The target was the DUF1317 domain-containing protein from Enterobacterales.

Target sequence, possibly one domain of the protein: MKQPFDNIRCGRTVIRYYDAYGGWMLPDKTITRNPLKAARIAEETEAARSEKKQAWQLYEIQYLAERNPCINFRTVAQKLDRTPEDVRQMHRAISAGS

Starting nanobody binder, numbered sequentially along the chain: QVQLVESGGGLVQPGGSLRLSCAASGFTFTDYLMNWYRQVPGQGLEWVTSILHDGRASYADSVKGRFTVSRDNPKSTVSLQMNSLKPEDTGVYYCMAENLWIDGDKHWGQGTQVTVSS

Backbone model:
């Protein structure tokens, strides 16, 4: 398809274009002809649904903090069943807030 | 729990009419595109018709002018009026609900048999 009017997707969220309305139908059932607005709403809707992503527990934060000067992110990630990037982000948060 | 229950199928002669109904529960009905599909013996599923929350409908070419889909949002039902039935319309008709904004959120009914035969 070569039309700029394709459905707009973010994660599992899809905001569909309907020829009958000449635009994208938003979750509040209104129509927009602005693809940037539809894209922002898709991102916001996906983010709201994703808010229940795995939160860091206190024991996990303590485990990471105890190893701060000698962190092996791959080892910590394996221990906590998390990705190395998730561990790096938490390490930055601990370091910035202390 | 999500439920879709089709009814109204049966045996009818060519040229006859049937009205199918699908009762939905367990979800916000107006957030879903409602669909009818059919399984003709020896073939895959064939899309028949879809109806948006506001009543706008679309139809497969093979049924245009003969079939009319409608929905009653307060009662959470969708209906399919089938007129001028042909033997090739024989099959199991399924109601399917598809979320308008969550990709892959689809629910299927168990189906109702329509047989068009002398």
């Amino acid at each position: 398809m070569k039309q700029p009017f394709d459905n707009i997707r973010c994660g599992r969220t899809v905001i569909r274009y309907y020829d009958a309305y000449g635009g994208w139908m938003l979750p509040d059932k209104t129509i927009t002809r602005n693809p940037l607005k539809a894209a922002r709403i898709a991102e916001e809707t996906e983010a709201a649904r994703s808010e229940k992503k795995q939160a860091w527990q206190l024991y996990e934060i303590q485990y990471l903090a105890e190893r701060n000067p000698c962190i092996n992110f791959r080892t910590v990630a394996q221990k906590l069943d998390r990705t190395p990037e998730d561990v790096r982000q938490m390490h930055r948060a601990i370091s910035a807030g202390s | 729990q999500v439920q879709l229950v089709e009814s109204g199928g049966g045996l009818v002669q060519p040229g006859g009419s049937l009205r199918l109904s699908c009762a939905a529960s367990g979800f916000t009905f107006t957030d879903y595109l409602m669909n009818w599909y059919r399984q003709v013996p020896g073939q895959g599923l064939e899309w028949v018709t879809s109806i948006l929350h506001d009543g706008r409908a679309s139809y497969a070419d093979s049924v245009k002018g003969r079939f009319t889909v409608s929905r009653d949002n307060p009662k959470s039902t969708v209906s399919l009026q089938m007129n001028s039935l042909k033997p090739e319309d024989t099959g199991v008709y399924y109601c399917m609900a598809e979320n308008l904004w969550i990709d892959g959120d689809k629910h299927w009914g168990q189906g109702t048999q329509v047989t068009v035969s002398s």

All the structures and binding effects described here were computed, and none was measured.

The first design carried H53E/I102Y/D103W. The binder's H53, in CDR2, had rested against target M25 and K29. In CDR3, I102 had grazed target R12, V14 and R49, while D103 had formed a salt bridge with target R9 and backbone hydrogen bonds with R12. This design scored far below the starting nanobody, which remained the working design. The model could not place it reliably, so the lost salt bridge and the added aromatic bulk were only possible causes.

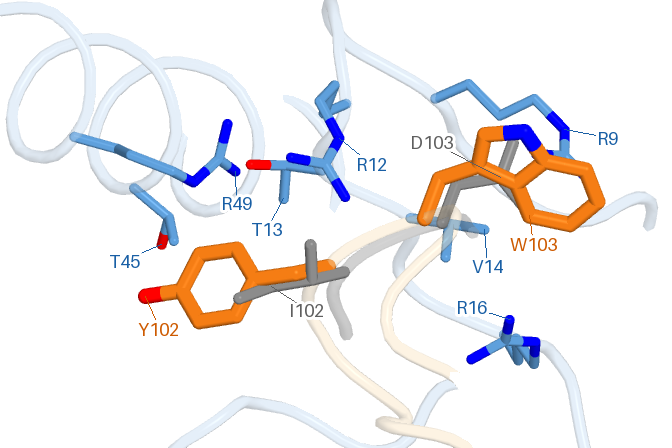
D103W and I102Y near target R9, R12, V14 and R49, overlaid on the earlier pose, with old side chains gray, new ones orange and target residues blue. Dashes in these pictures mark polar contacts in a single prediction; the text follows the consensus of the predictions, so the two can differ.

D103G, on its own, removed the binder carboxylate that paired with target R9, at a position whose backbone bonded to target R12. Predicted affinity decreased, and no dependable binding geometry emerged. Losing a negative charge beside these arginines may have been the cost, perhaps along with a more flexible loop.

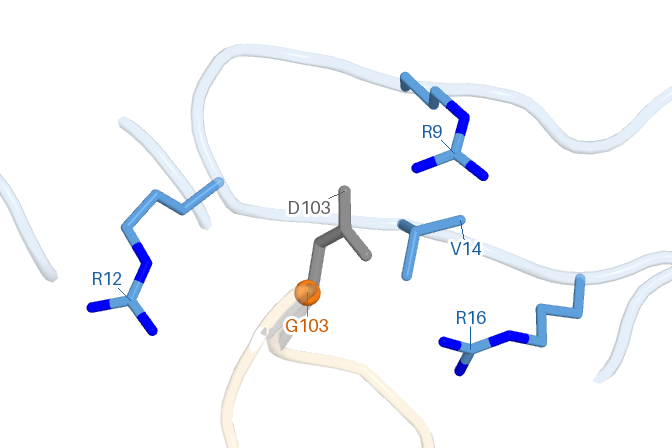
D103G near target R9, R12, V14 and R16, overlaid on the earlier pose.

Next came L100R in CDR3. The leucine had lain against target M25, with its backbone hydrogen-bonded to target R16. The substitution was predicted to destabilize the complex severely. The new contacts could not be established, but a positive charge so close to the target's R16 and K29 was plausibly a poor replacement for a hydrophobic side chain.

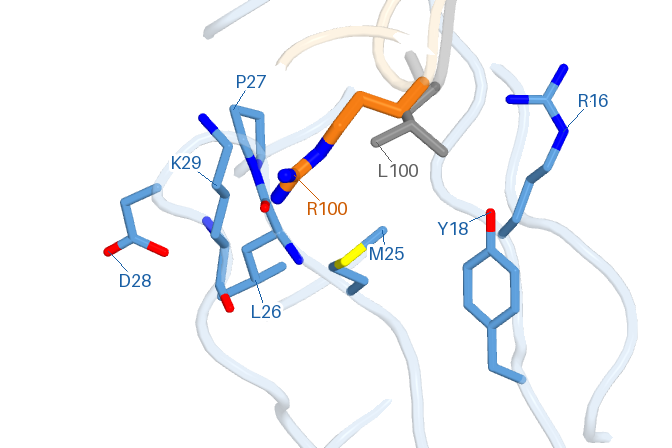
L100R near target R16, Y18, M25 and K29, overlaid on the earlier pose.

W101L changed the neighboring binder residue. The tryptophan had covered target M25, L26, P27 and K29, hydrogen-bonded to the M25 backbone, and paired its own backbone with that of target V14. By the model, the leucine design was less likely to bind. Its placement was uncertain, though a small branched side chain probably could not span the surface that a flat ring had covered.

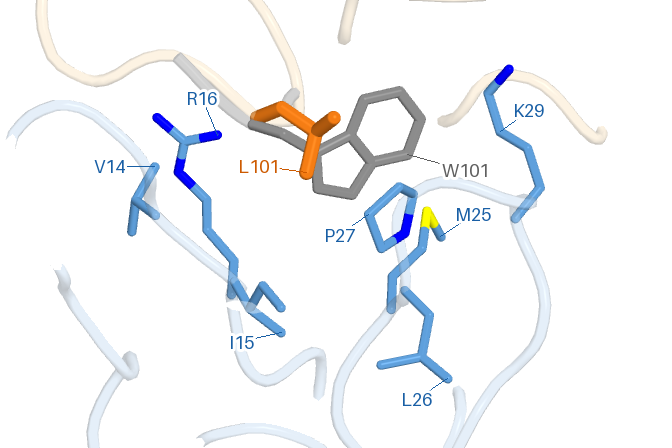
W101L with target V14, M25, L26, P27 and K29.

In CDR2, D54F replaced an aspartate that both touched target Y21 and hydrogen-bonded to it. The predicted effect was strongly negative, and the model settled on no trustworthy arrangement. Phenylalanine can stack with tyrosine, but it lacks the aspartate's hydrogen-bond acceptors, so the result suggested that this spot favored a small polar partner.

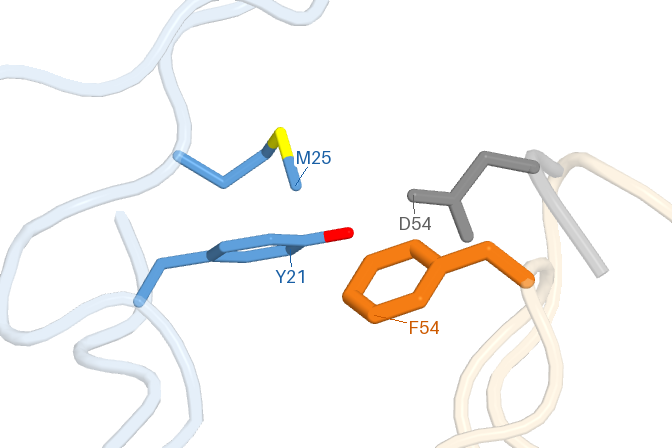
D54F with target Y21 and M25.

D31T/E98G/G104I altered the binder's CDR1 and CDR3 together. D31 had made a salt bridge with target K29 and E98 another with target R16, while G104 had only brushed target R12. Predicted affinity fell sharply. There was no reliable structure to inspect. Removing acidic partners from a basic surface was a reasonable explanation, but the effects of the substitutions could not be separated.

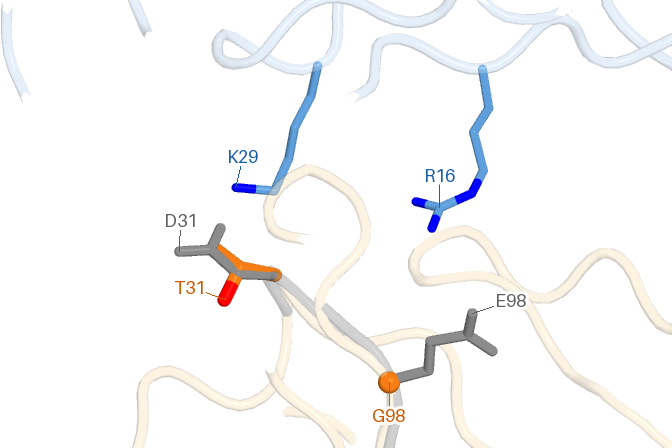
D31T and E98G near target R16 and K29, overlaid on the earlier pose.

L100Q returned to the binder leucine that contacted target M25 through its side chain and target R16 through its backbone. This design scored below the working design. Glutamine kept the backbone hydrogen bond but lost the contact with M25. Taken with the arginine result, this suggested that a nonpolar side chain suited the methionine better than a polar or charged one.

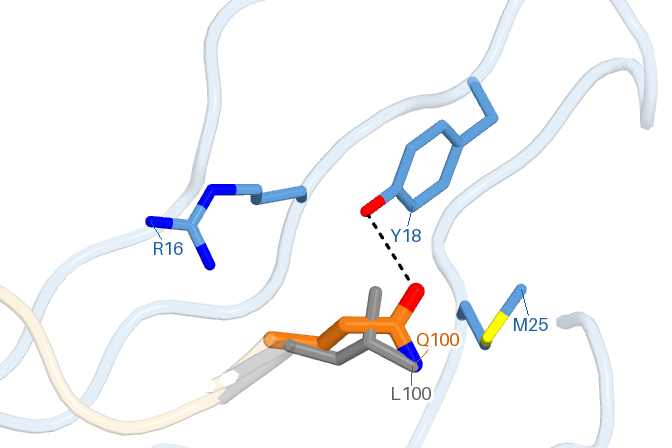
L100Q with target R16, Y18 and M25.

R56L, in CDR2, replaced an arginine that leaned on target Y21 and hydrogen-bonded to the backbone of target A20. Predicted affinity increased, and R56L became part of the working design. The leucine gave up the hydrogen bond but stayed against Y21. A compact hydrophobic group may have suited the ring better, and shedding a positive charge may also have helped against a site rich in basic residues.

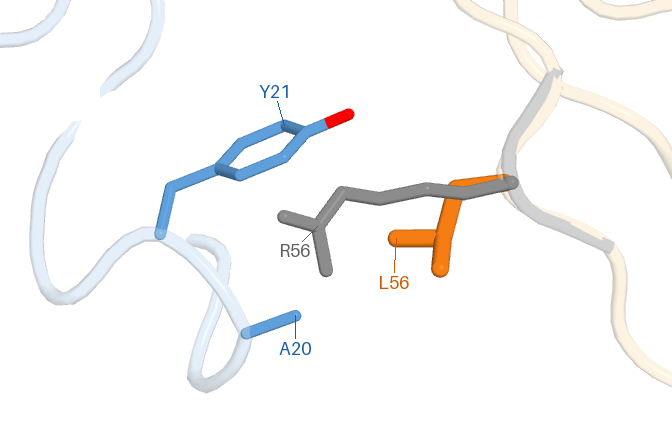
R56L with target A20 and Y21, the old binder overlaid on the new pose.

On that background, W101F exchanged the binder tryptophan that lay across target M25, L26, P27 and K29 and bonded to the backbones of V14 and M25. The substitution was predicted to stabilize the complex, and it was carried forward with R56L. Phenylalanine preserved the packing and the backbone pairing with V14, while the hydrogen bond to M25 disappeared. Given the earlier leucine result, an aromatic face seemed to matter more than that bond, although the contacts did not explain why the smaller ring was preferred.

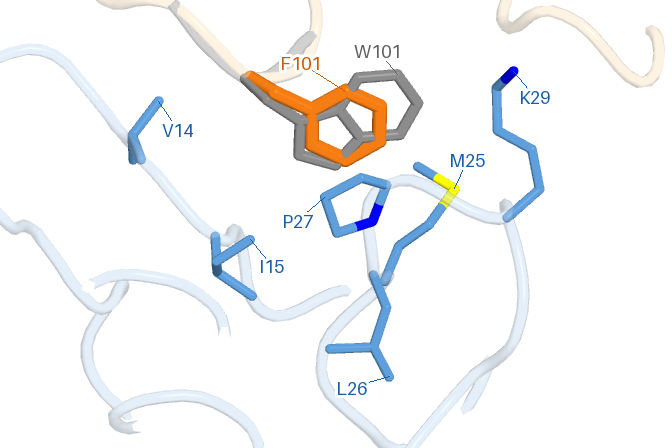
W101F with target V14, M25, L26, P27 and K29.

The following design was L52Y/F101A/I102V. In the working design, the binder's L52, in CDR2, touched target Y18 and Y21, F101 covered the target patch around M25 and P27, and I102 now sat against target R12 and R49. The model rated this design much less likely to bind and gave it no credible placement. Losing the ring at 101 was a likely contributor, though the other substitutions could have shared the blame.

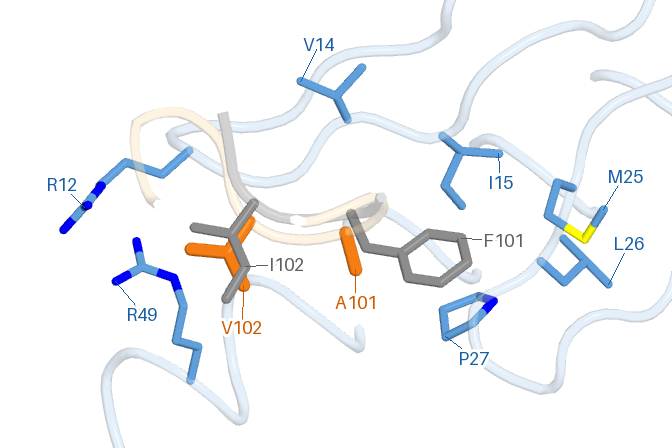
F101A and I102V with target R12, M25, L26, P27 and R49.

L52I moved only the branch point of the binder side chain that met target Y18 and Y21. Predicted affinity was essentially unchanged, and the working design kept its leucine. Isoleucine held on to Y18 but not Y21, while the binder's L56 gained contacts with target Y18 and A20. The packing appeared to have been redistributed with little net effect.

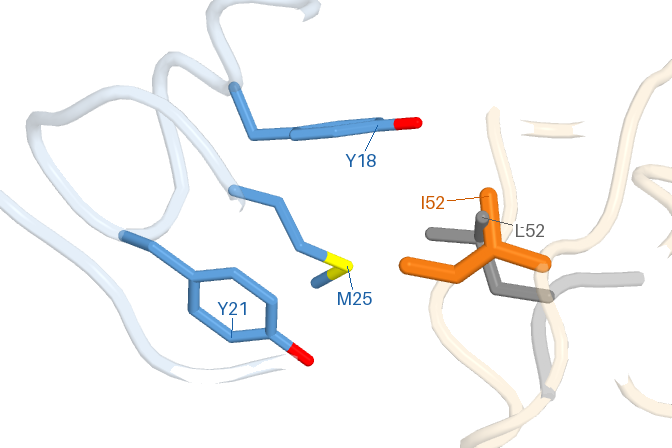
L52I with target Y18, Y21 and M25.

E98W put a tryptophan in place of the CDR3 glutamate that formed a salt bridge with target R16. The result scored far below the working design. The tryptophan made only glancing contact with R16. An aromatic ring can interact well with arginine, but here it apparently offered nothing to match the charge pair.

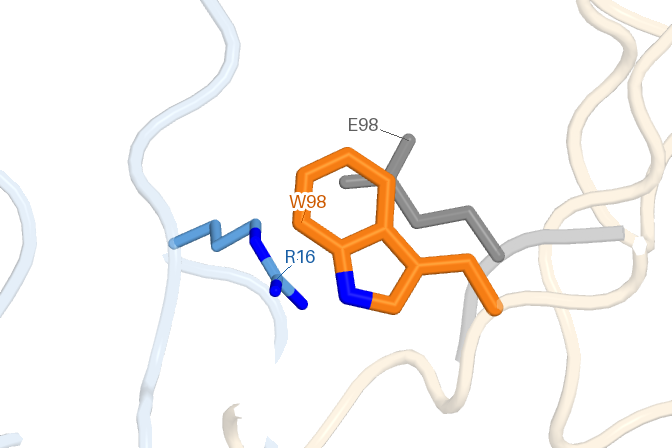
E98W with target R16.

D31Q/L100P/F101L changed the binder's salt-bridge partner for target K29, the leucine whose backbone bonded to target R16, and the ring over target M25, L26 and P27. A large destabilization of the complex was predicted, with the geometry left unresolved. Each substitution could have contributed: glutamine carries no charge, proline restricts the backbone and lacks an amide hydrogen, and leucine at 101 had already scored below tryptophan.

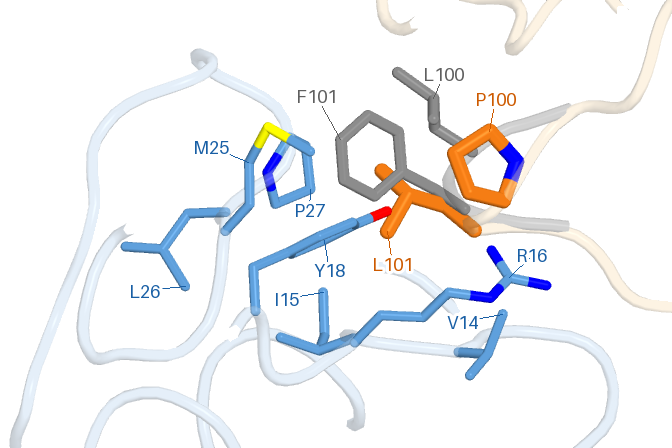
F101L and L100P near target V14, R16, M25 and P27, overlaid on the earlier pose.

D103E lengthened the acidic binder residue that paired with target R9 and bonded through its backbone to target R12. The predicted effect was neutral, and the substitution was not retained. Glutamate reproduced both the salt bridge and the backbone bonds, so the site seemed to tolerate extra length when the charge was preserved.

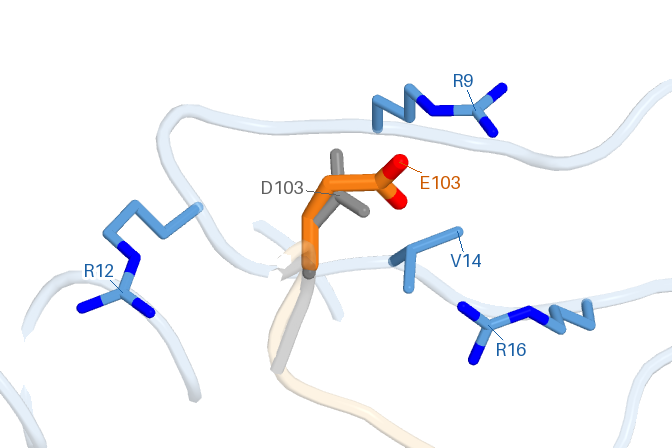
D103E with target R9, R12, V14 and R16.

That substitution reappeared in L52Y/I102V/D103E. Beforehand, the binder's L52 had contacted target Y18 and Y21, I102 had contacted target R12 and R49, and D103 had engaged target R9 and R12. Predicted affinity decreased. The new tyrosine touched Y18 but not Y21, and the valine kept the isoleucine's partners. E103 added a salt bridge to target R16, while the binder's E98 lost its own. That exchange may have been unfavorable, but the tyrosine's bulk or the valine's smaller size could also have mattered.

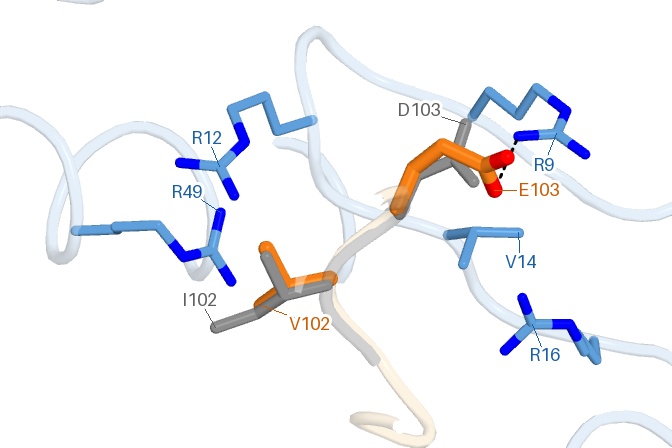
D103E and I102V with target R9, R12, R16 and R49.

D105S replaced a CDR3 aspartate that only skimmed target R12. The predicted effect was negative, and large. Serine found no consistent target contact, and the binder shifted. Its L33 came against target Y18 and Y21, and its W47 against target A20. Meanwhile, its L52 left target Y18, H53 left target M25, and D54 lost the hydrogen bond to target Y21. The aspartate's slight contact did not account for all this, but it may have supported the loop's shape or a longer-range attraction to the basic site.

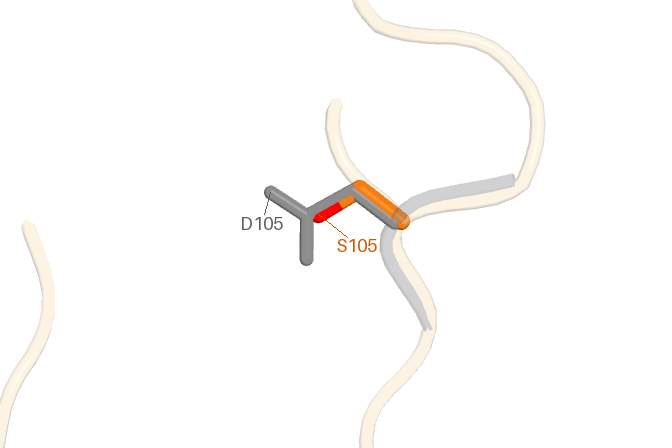
D105S, with the old binder overlaid on the new pose and no target residue near enough to be drawn.

L52I/D103G/G104D changed the binder leucine beside target Y18 and Y21 and moved an aspartate one step along CDR3. D103 had paired with target R9 and bonded to target R12, which G104 had scarcely reached. This design scored above the working design and replaced it. G103 lost the R9 salt bridge but kept the backbone-to-backbone bond with R12, and D104 now lay against R12 and formed a salt bridge with it. Elsewhere in the binder, I52 touched target Y18, L33 gained contact with target R16, and L56 with target A20. Since D103G alone had been unfavorable in the starting nanobody and L52I alone neutral, the relocated charge plausibly compensated, although G104D was never tried by itself.

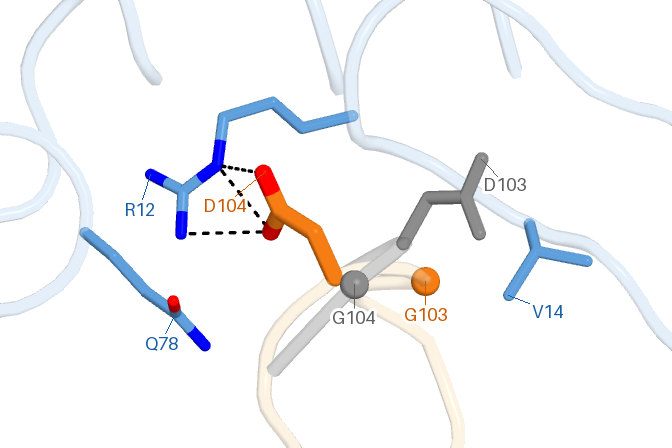
D103G and G104D with target R12, V14 and Q78, the old binder overlaid on the new pose.

The best design overall thus carried L52I/R56L/W101F/D103G/G104D. It scored far above the starting nanobody, and its interface was predicted with confidence.

Its sequence was: QVQLVESGGGLVQPGGSLRLSCAASGFTFTDYLMNWYRQVPGQGLEWVTSIIHDGLASYADSVKGRFTVSRDNPKSTVSLQMNSLKPEDTGVYYCMAENLFIGDDKHWGQGTQVTVSS

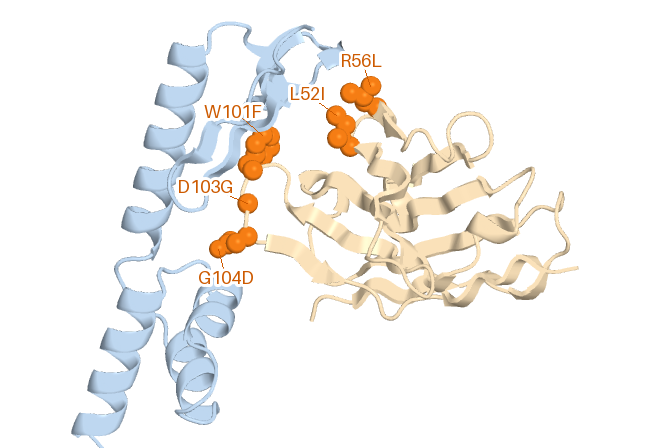
The whole final complex, with the target pale blue, the binder pale orange and the side chains that differ from the start as orange spheres.

The predictions favored a binder that met this target's basic residues with acidic ones: D31 for target K29, E98 for target R16, and a carboxylate at 103 or 104 for target R9 or R12. They also favored keeping the binder's D105, despite its minimal contact. The CDR3 backbone carried hydrogen bonds to target R12, V14 and R16, with leucine preferred at 100 and an aromatic ring at 101, best as phenylalanine, over target M25, L26, P27 and K29. In CDR2, the preferred side chains around target Y18, A20 and Y21 were leucine or isoleucine at 52, a hydrogen-bonding aspartate at 54 and leucine at 56. By the model, the things to avoid were removing an acid without a nearby replacement, putting a bulky aromatic at 54 or 98, making 100 polar or positive, and giving up the ring at 101.